Scientist: The target is a DUF1840 domain-containing protein from Pseudomonadota: MMIVFRSEVGPDIMMFDEVAQHMMELMAKEKAGRGVVTVEQLPEAIARLKAAVAADRALHSESQSGDDGENQAPRVGTAQRALPLIELLEISLARQKPVLWGV

The starting nanobody is: QVQLQESGGGLVQAGGSLRLSCAASGTNIIIILFGWYRQAPGKERELVAGITDRGATAYADSVKSRFTISRDNAKNTVYLQMNSLKPEDTAVYYCAAVTAADPSRRYWGQGTQVTVSS

A model of the two together, with the target as the first chain:
């Protein structure tokens, strides 16, 4: 199942349902097939996602440095998946447009 | 109302390539989302790749970098280029579409068999 986050401005951001639901939870939104981040809600949603990315990067950095110094494994986590959505939210805030999903 | 027709499936050796096509037909249709799904014997249908009418794409981790989804909006057709095929890619591949007129409904094709031999 796919969820598409869409705004009148900026690119569509598509995620698999489980990842999208995690993004909704991080933004303090109901995990539902349809929803909106209003213009008034965009600053908090952006801040929450950025905090989650920062926390995720700190955790992965600590894990890599604590084992054997090998750095060949690709990082997997919230950071890679949230970054395009954060960009969409920031563009939408700048242009005063909401971000919706469920199309 | 909307009909989807897949083509391009077949038998191929591991490491080979196939290109699937899916043409959407119907009156005054606008497809906002195309998806490719697959179902292997004894497994649940899984999403492989998706593409929006604005060109955004997503891929399952198992096919990322090997498969490329694209679409031709003038023809209402979606493609799946499958490279470096593996036996575990063997499945029936289904096209799915969501229209602007009814975004809560998904339309499905009948599927095309892809078989990858070792």
């Amino acid at each position: 199942m796919m969820i598409v986050f869409r705004s009148e401005v900026g690119p569509d951001i598509m995620m698999f349902d489980e990842v999208a639901q995690h993004m909704m939870e991080l933004m303090a939104k109901e995990k539902a097939g349809r929803g909106v981040v209003t213009v008034e809600q965009l600053p908090e949603a952006i801040a929450r996602l950025k905090a989650a990315v920062a926390a995720d990067r700190a955790l992965h950095s600590e894990s890599q440095s604590g084992d054997d110094g090998e750095n060949q494994a690709p990082r997997v986590g919230t950071a890679q998946r949230a970054l395009p959505l954060i960009e969409l939210l920031e563009i939408s805030l700048a242009r005063q447009k909401p971000v919706l999903w469920g199309v | 109302q909307v009909q989807l027709q897949e083509s391009g499936g077949g038998l191929v050796q591991a490491g080979g390539s196939l290109r699937l096509s899916c043409a959407a037909s119907g009156t005054n249709i606008i497809i906002i989302l195309f998806g490719w799904y697959r179902q292997a014997p004894g497994k649940e249908r899984e999403l492989v790749a998706g593409i929006t009418d604005r060109g955004a794409t997503a891929y399952a981790d198992s096919v990322k970098s090997r498969f490329t989804i694209s679409r031709d909006n003038a023809k209402n057709t979606v493609y799946l280029q499958m490279n470096s095929l593996k036996p575990e890619d063997t499945a029936v591949y289904y096209c799915a579409a969501v229209t602007a007129a009814d975004p809560s409904r998904r339309y499905w094709g009948q599927g095309t068999q892809v078989t990858v031999s070792s």

All structures and binding outcomes here are computed predictions, not laboratory measurements.

The first trial is L33->P in the binder's CDR1, numbering sequentially along each chain. What happens?

Colleague: L33 rests against target M2 and M14. The proline variant is a better predicted binder and becomes the reference, on which further substitutions are made. P33 only grazes M14, and binder D61 loses its salt bridge to target R81, so the contacts don't explain the gain.

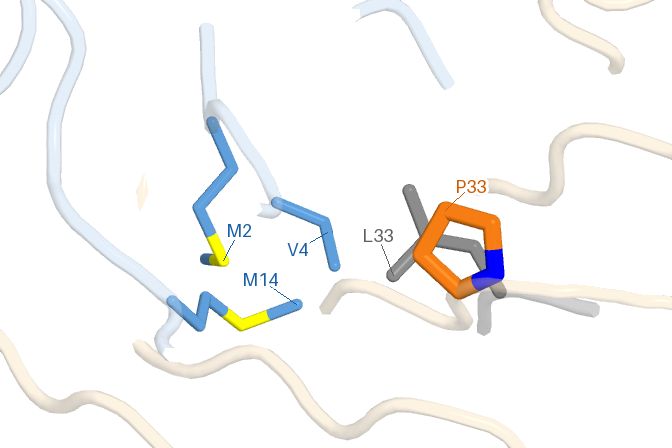
L33->P beside target M2, V4 and M14, with the old side chain gray, the new one orange and target residues blue. In every panel, a dashed line is a polar contact in that particular model; the text follows the consensus of the predictions, so the two can differ.

Scientist: What about D53->E in CDR2?

Colleague: D53 forms a salt bridge with target R6, close to the like charge of target D12. This variant scores far below the reference, with no reliable placement on the target. Since the charge is unchanged, glutamate's extra length may be the problem.

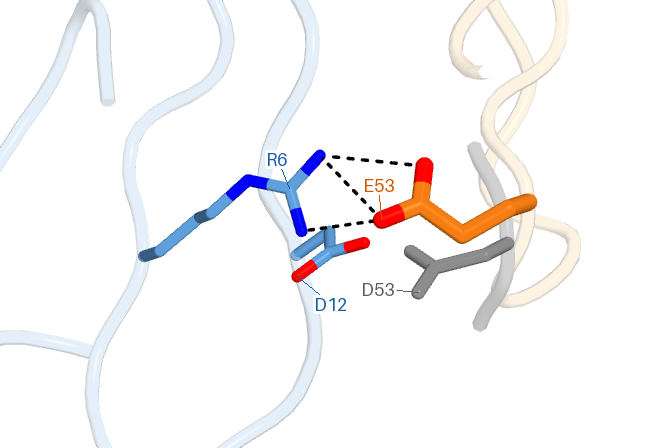
D53->E with target R6 and D12.

Scientist: And next door, R54->S?

Colleague: R54 pairs with target D12, hydrogen-bonds to the backbone of target S7, and lies against target R6 despite their shared charge. With serine, the design is expected to be a much weaker binder, and its pose is uncertain. A short, neutral side chain probably cannot replace those links.

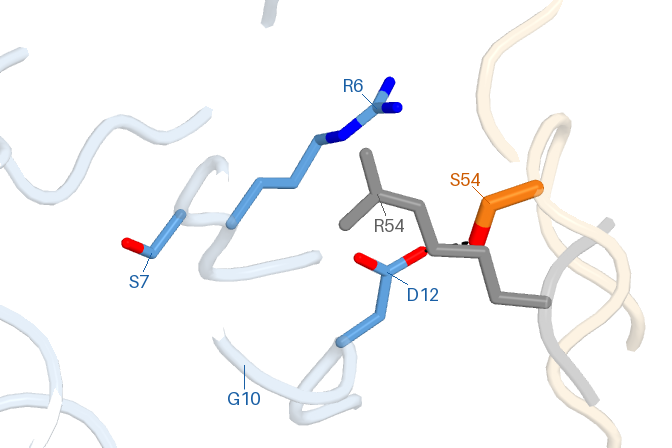
R54->S with target R6, S7, G10 and D12.

Scientist: What does reversing the charge with R54->D do?

Colleague: It removes the same salt bridge and hydrogen bond, and gives a far poorer predicted binder with no dependable pose. Aspartate might suit target R6, but it is short and would probably repel target D12.

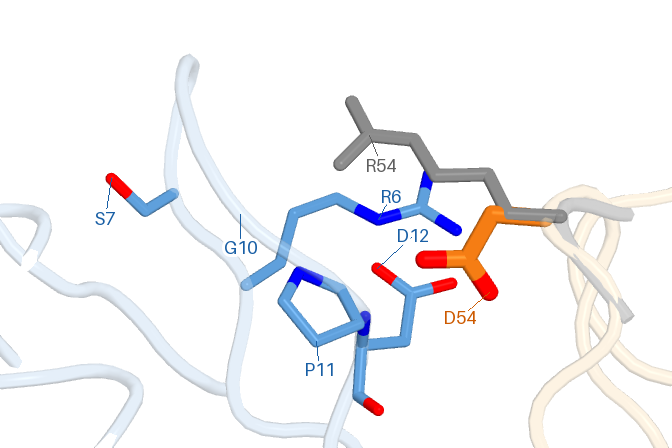
R54->D laid onto the earlier design's pose, with target R6, S7, G10, P11 and D12.

Scientist: How does I32->L in CDR1 fare?

Colleague: I32 touches target V103. Leucine scores far below the reference, and no convincing complex emerges. The two side chains match in size and are both hydrophobic, so isoleucine's branching near the backbone may matter for the fit or the loop's shape.

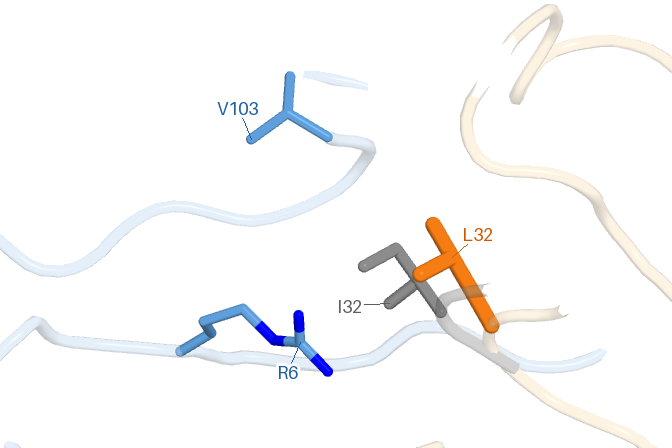
I32->L with target R6 and V103.

Scientist: Back in CDR2, what about R54->Y?

Colleague: This replaces the arginine that reaches target R6, S7 and D12. The result is a much poorer predicted binder that cannot be placed with confidence. Bulk and a hydroxyl apparently don't substitute for a flexible, positive side chain.

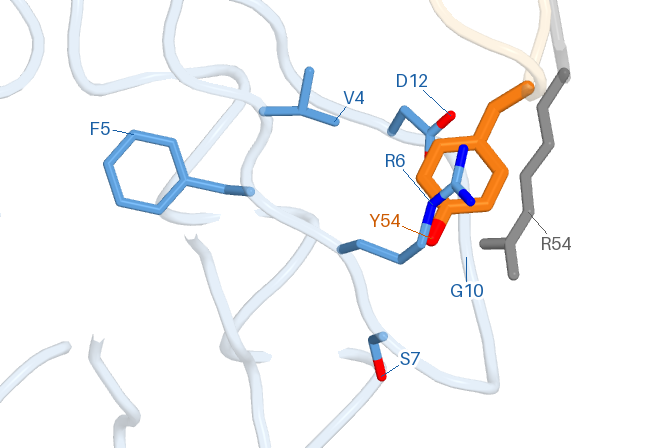
R54->Y laid onto the earlier design's pose, with target V4, F5, R6, S7, G10 and D12.

Scientist: And A56->F, in the same loop?

Colleague: A56 sits against target D12. The variant is expected to be a stronger binder, so the reference now carries L33->P/A56->F. The ring covers target P11 as well as D12, and aromatic rings often pack well against proline, which may explain the gain.

Elsewhere, binder P33 gains target M2 and V4, and binder R54 hydrogen-bonds to the backbone of target G10. Binder I32 leaves target V103, while binder A58 and A60 leave target F16.

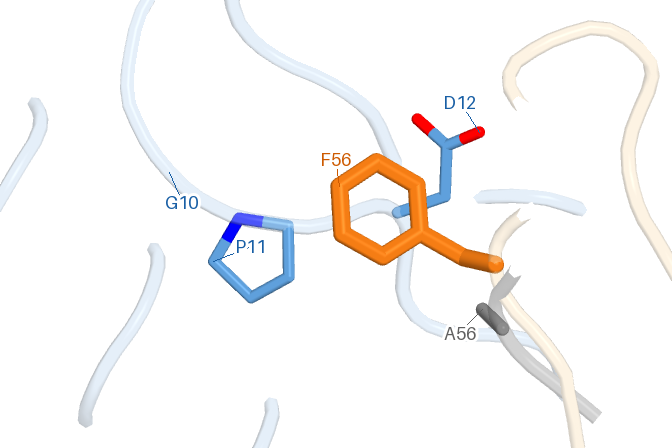
A56->F with target G10, P11 and D12.

Scientist: What comes of G50->K?

Colleague: G50, in CDR2, just brushes target M14. Lysine scores far below the reference and leaves the pose unresolved. There is probably no room for a long, charged side chain by that hydrophobic surface.

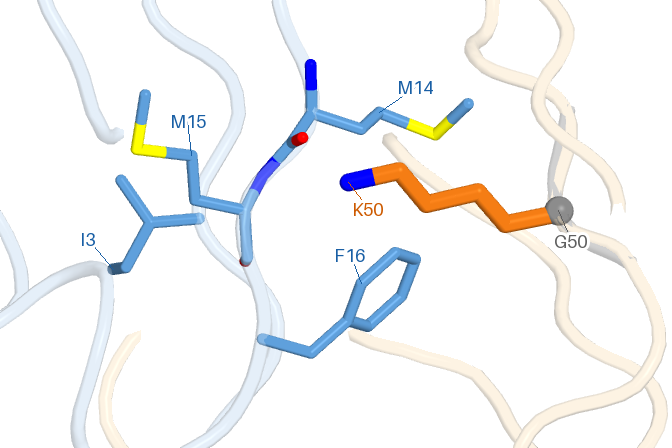
G50->K laid onto the earlier design's pose, with target I3, M14, M15 and F16.

Scientist: In CDR3, what does R106->K do?

Colleague: R106 contacts target M2 and forms a salt bridge with target D17. Lysine scores above the reference and is carried forward with P33 and F56. It keeps both interactions and adds target M1, while binder framework residue Y37 now meets M2. Its slimmer tip may let the methionines settle more snugly.

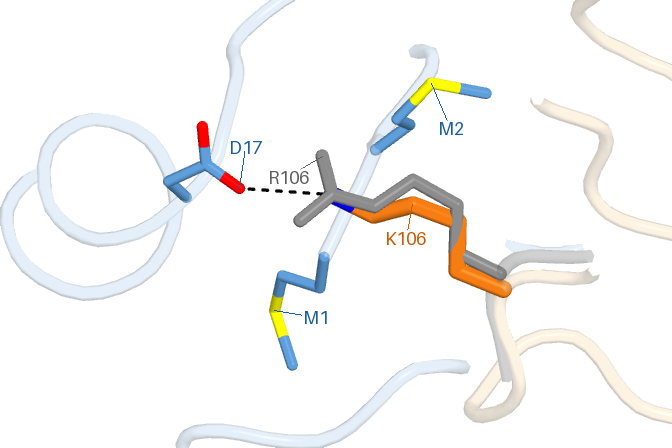
R106->K with target M1, M2 and D17.

Scientist: And P103->L in that loop?

Colleague: Binder P103 nestles against target G33, R34 and G102. Leucine makes a far poorer predicted binder. It touches target G102 and V103 instead, binder A100 loses its backbone hydrogen bond to target R34, and binder I32 leaves target V4. Proline's rigidity probably holds CDR3 in a shape that suits this site.

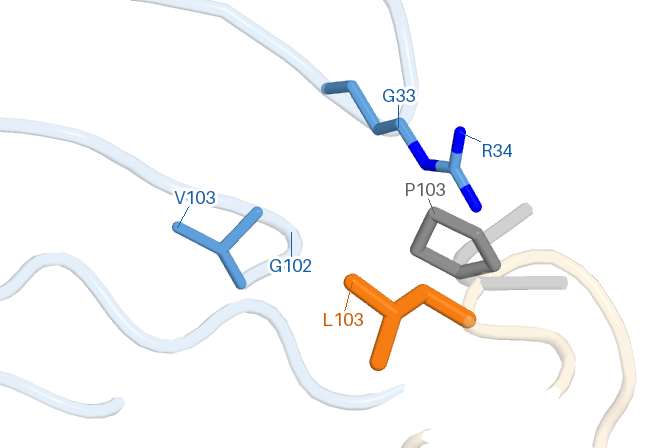
P103->L with target G33, R34, G102 and V103.

Scientist: What happens with F56->S?

Colleague: F56 lies over target P11 and D12. A much weaker binder is expected with serine. It retains D12 but misses P11, and binder Y37 loses target M2. That supports the idea that the ring's reach to P11 matters.

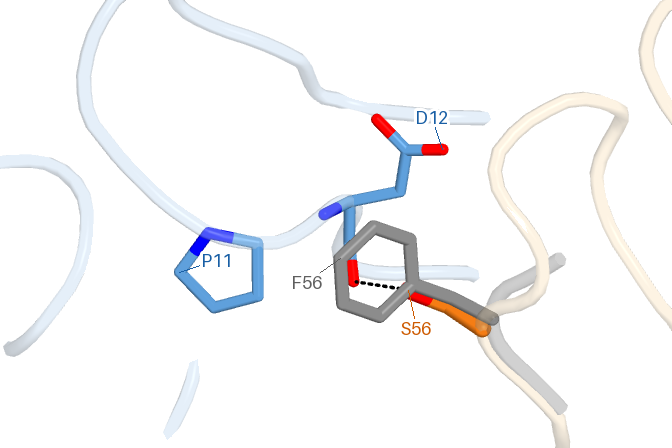
F56->S with target P11 and D12.

Scientist: How about I32->W?

Colleague: In the current reference, I32 contacts target V4 and V103. Tryptophan scores far below it, without a trustworthy pose. The ring may be too large, though the leucine result suggests that shape matters as well as size.

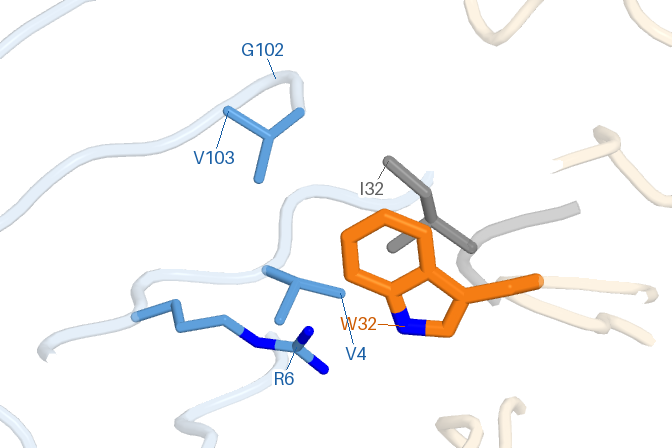
I32->W with target V4, R6, G102 and V103.

Scientist: And G35->H, also in CDR1?

Colleague: G35 makes only glancing contact with target M2. The histidine variant is a far poorer predicted binder, and its position on the target is unclear. A ring here may take up space that M2 or neighboring binder side chains need.

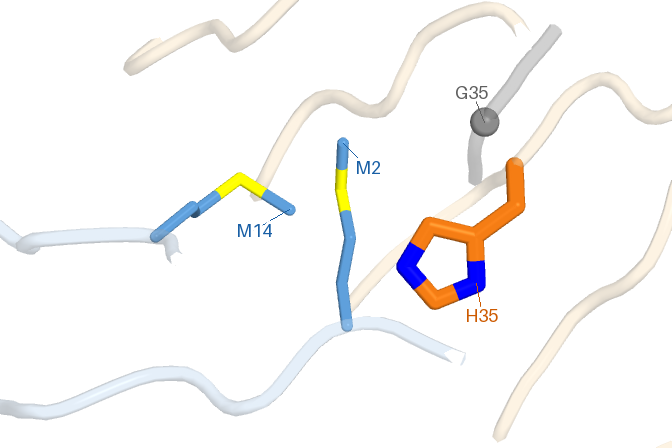
G35->H with target M2 and M14.

Scientist: What does A101->S do in CDR3?

Colleague: A101 scarcely reaches target R34. Serine scores far below the reference. It grazes R34 just as alanine does, so the contacts offer no explanation.

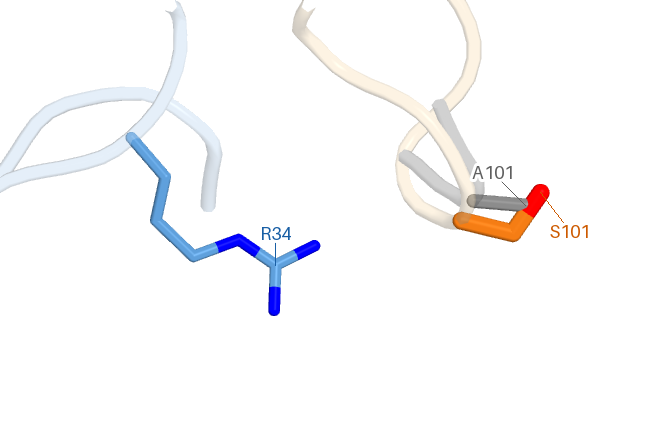
A101->S with target R34.

Scientist: And V98->E?

Colleague: V98, in CDR3, presses against target M2. With glutamate, the design is expected to be a far weaker binder. E98 only skims target M1 and M2. Binder I32 and P33 lose target V4, and binder Y37 loses M2, although binder L47 picks up M2 and binder A58 gains target M14 and F16. A charge probably fits poorly in this hydrophobic cluster.

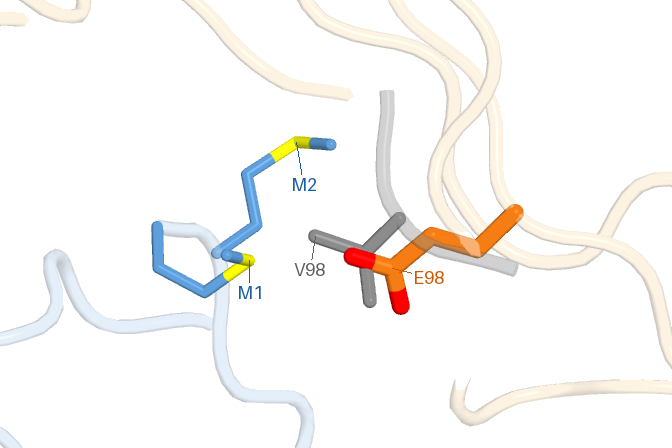
V98->E with target M1 and M2.

Scientist: What about F56->G?

Colleague: That removes the ring lying on target P11 and D12. The variant is a much poorer predicted binder. Glycine hardly touches target D12 and M14, and the pose shifts. Binder L47, A58 and A60 gain target M2, M14 and F16, respectively, while binder I32 and P33 leave target V4 and binder Y37 leaves M2. With alanine and serine also trailing phenylalanine, a large side chain seems to help anchor this edge.

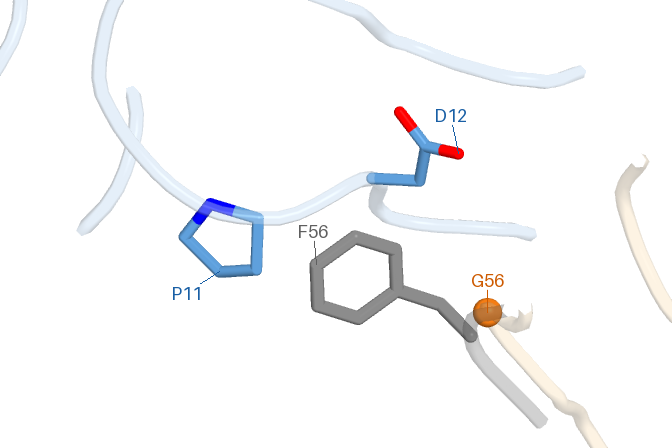
F56->G with target P11 and D12.

Scientist: How does K106->V compare?

Colleague: K106 touches target M1 and M2 and pairs with target D17. Valine scores about level with the reference, which keeps lysine. V106 still contacts M2, but M1 and the salt bridge are lost, as is binder Y37's contact with M2. The salt bridge therefore seems dispensable, perhaps because hydrophobic packing compensates.

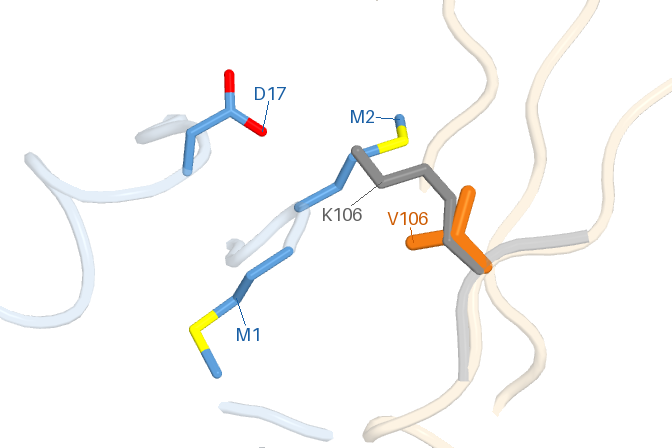
K106->V with target M1, M2 and D17.

Scientist: And R54->S again, now with F56 and K106 present?

Colleague: R54 still forms its salt bridge with target D12, near target R6. Serine again scores far below the reference and yields no credible pose. The gains elsewhere apparently cannot cover for the arginine.

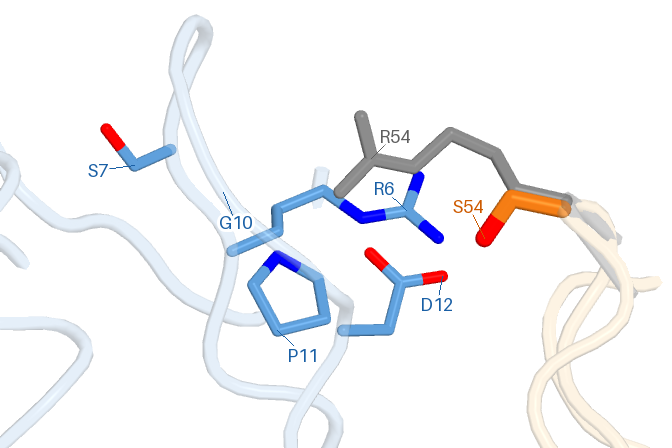
R54->S laid onto the earlier design's pose, with target R6, S7, G10, P11 and D12.

Scientist: Which design is best overall?

Colleague: L33->P/A56->F/R106->K is expected to be a much stronger binder than the starting nanobody, with moderate confidence in its modelled interface. Its sequence is: QVQLQESGGGLVQAGGSLRLSCAASGTNIIIIPFGWYRQAPGKERELVAGITDRGFTAYADSVKSRFTISRDNAKNTVYLQMNSLKPEDTAVYYCAAVTAADPSRKYWGQGTQVTVSS

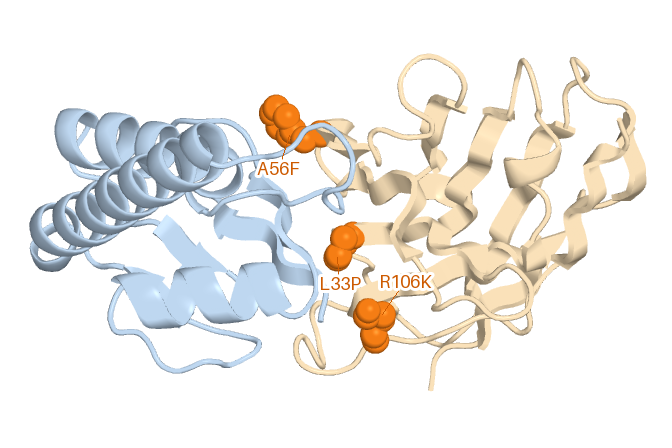
The whole final complex, with the target pale blue, the binder pale orange and the side chains that differ from the start as orange spheres.

Scientist: So what does this target want from a binder?

Colleague: The predictions favor a closely fitted charge pair in CDR2, with binder D53 facing target R6 and binder R54 facing target D12. Alongside, binder T52 hydrogen-bonds to D12, and an aromatic ring at binder position 56 reaches target P11.

They also favor compact hydrophobic packing. Binder I32 and P33 meet target V4, while binder P33, Y37, A96, V98 and K106 surround target M2. Lysine and valine serve about equally at 106. Binder P103 and the A100 backbone hold CDR3 against target R34.

In the binder, the predictions argue against lengthening D53, replacing R54, shrinking F56, putting a charge at V98 or adding bulk at G35 and G50. Even modest substitutions at I32, A101 and P103 carry a large predicted cost.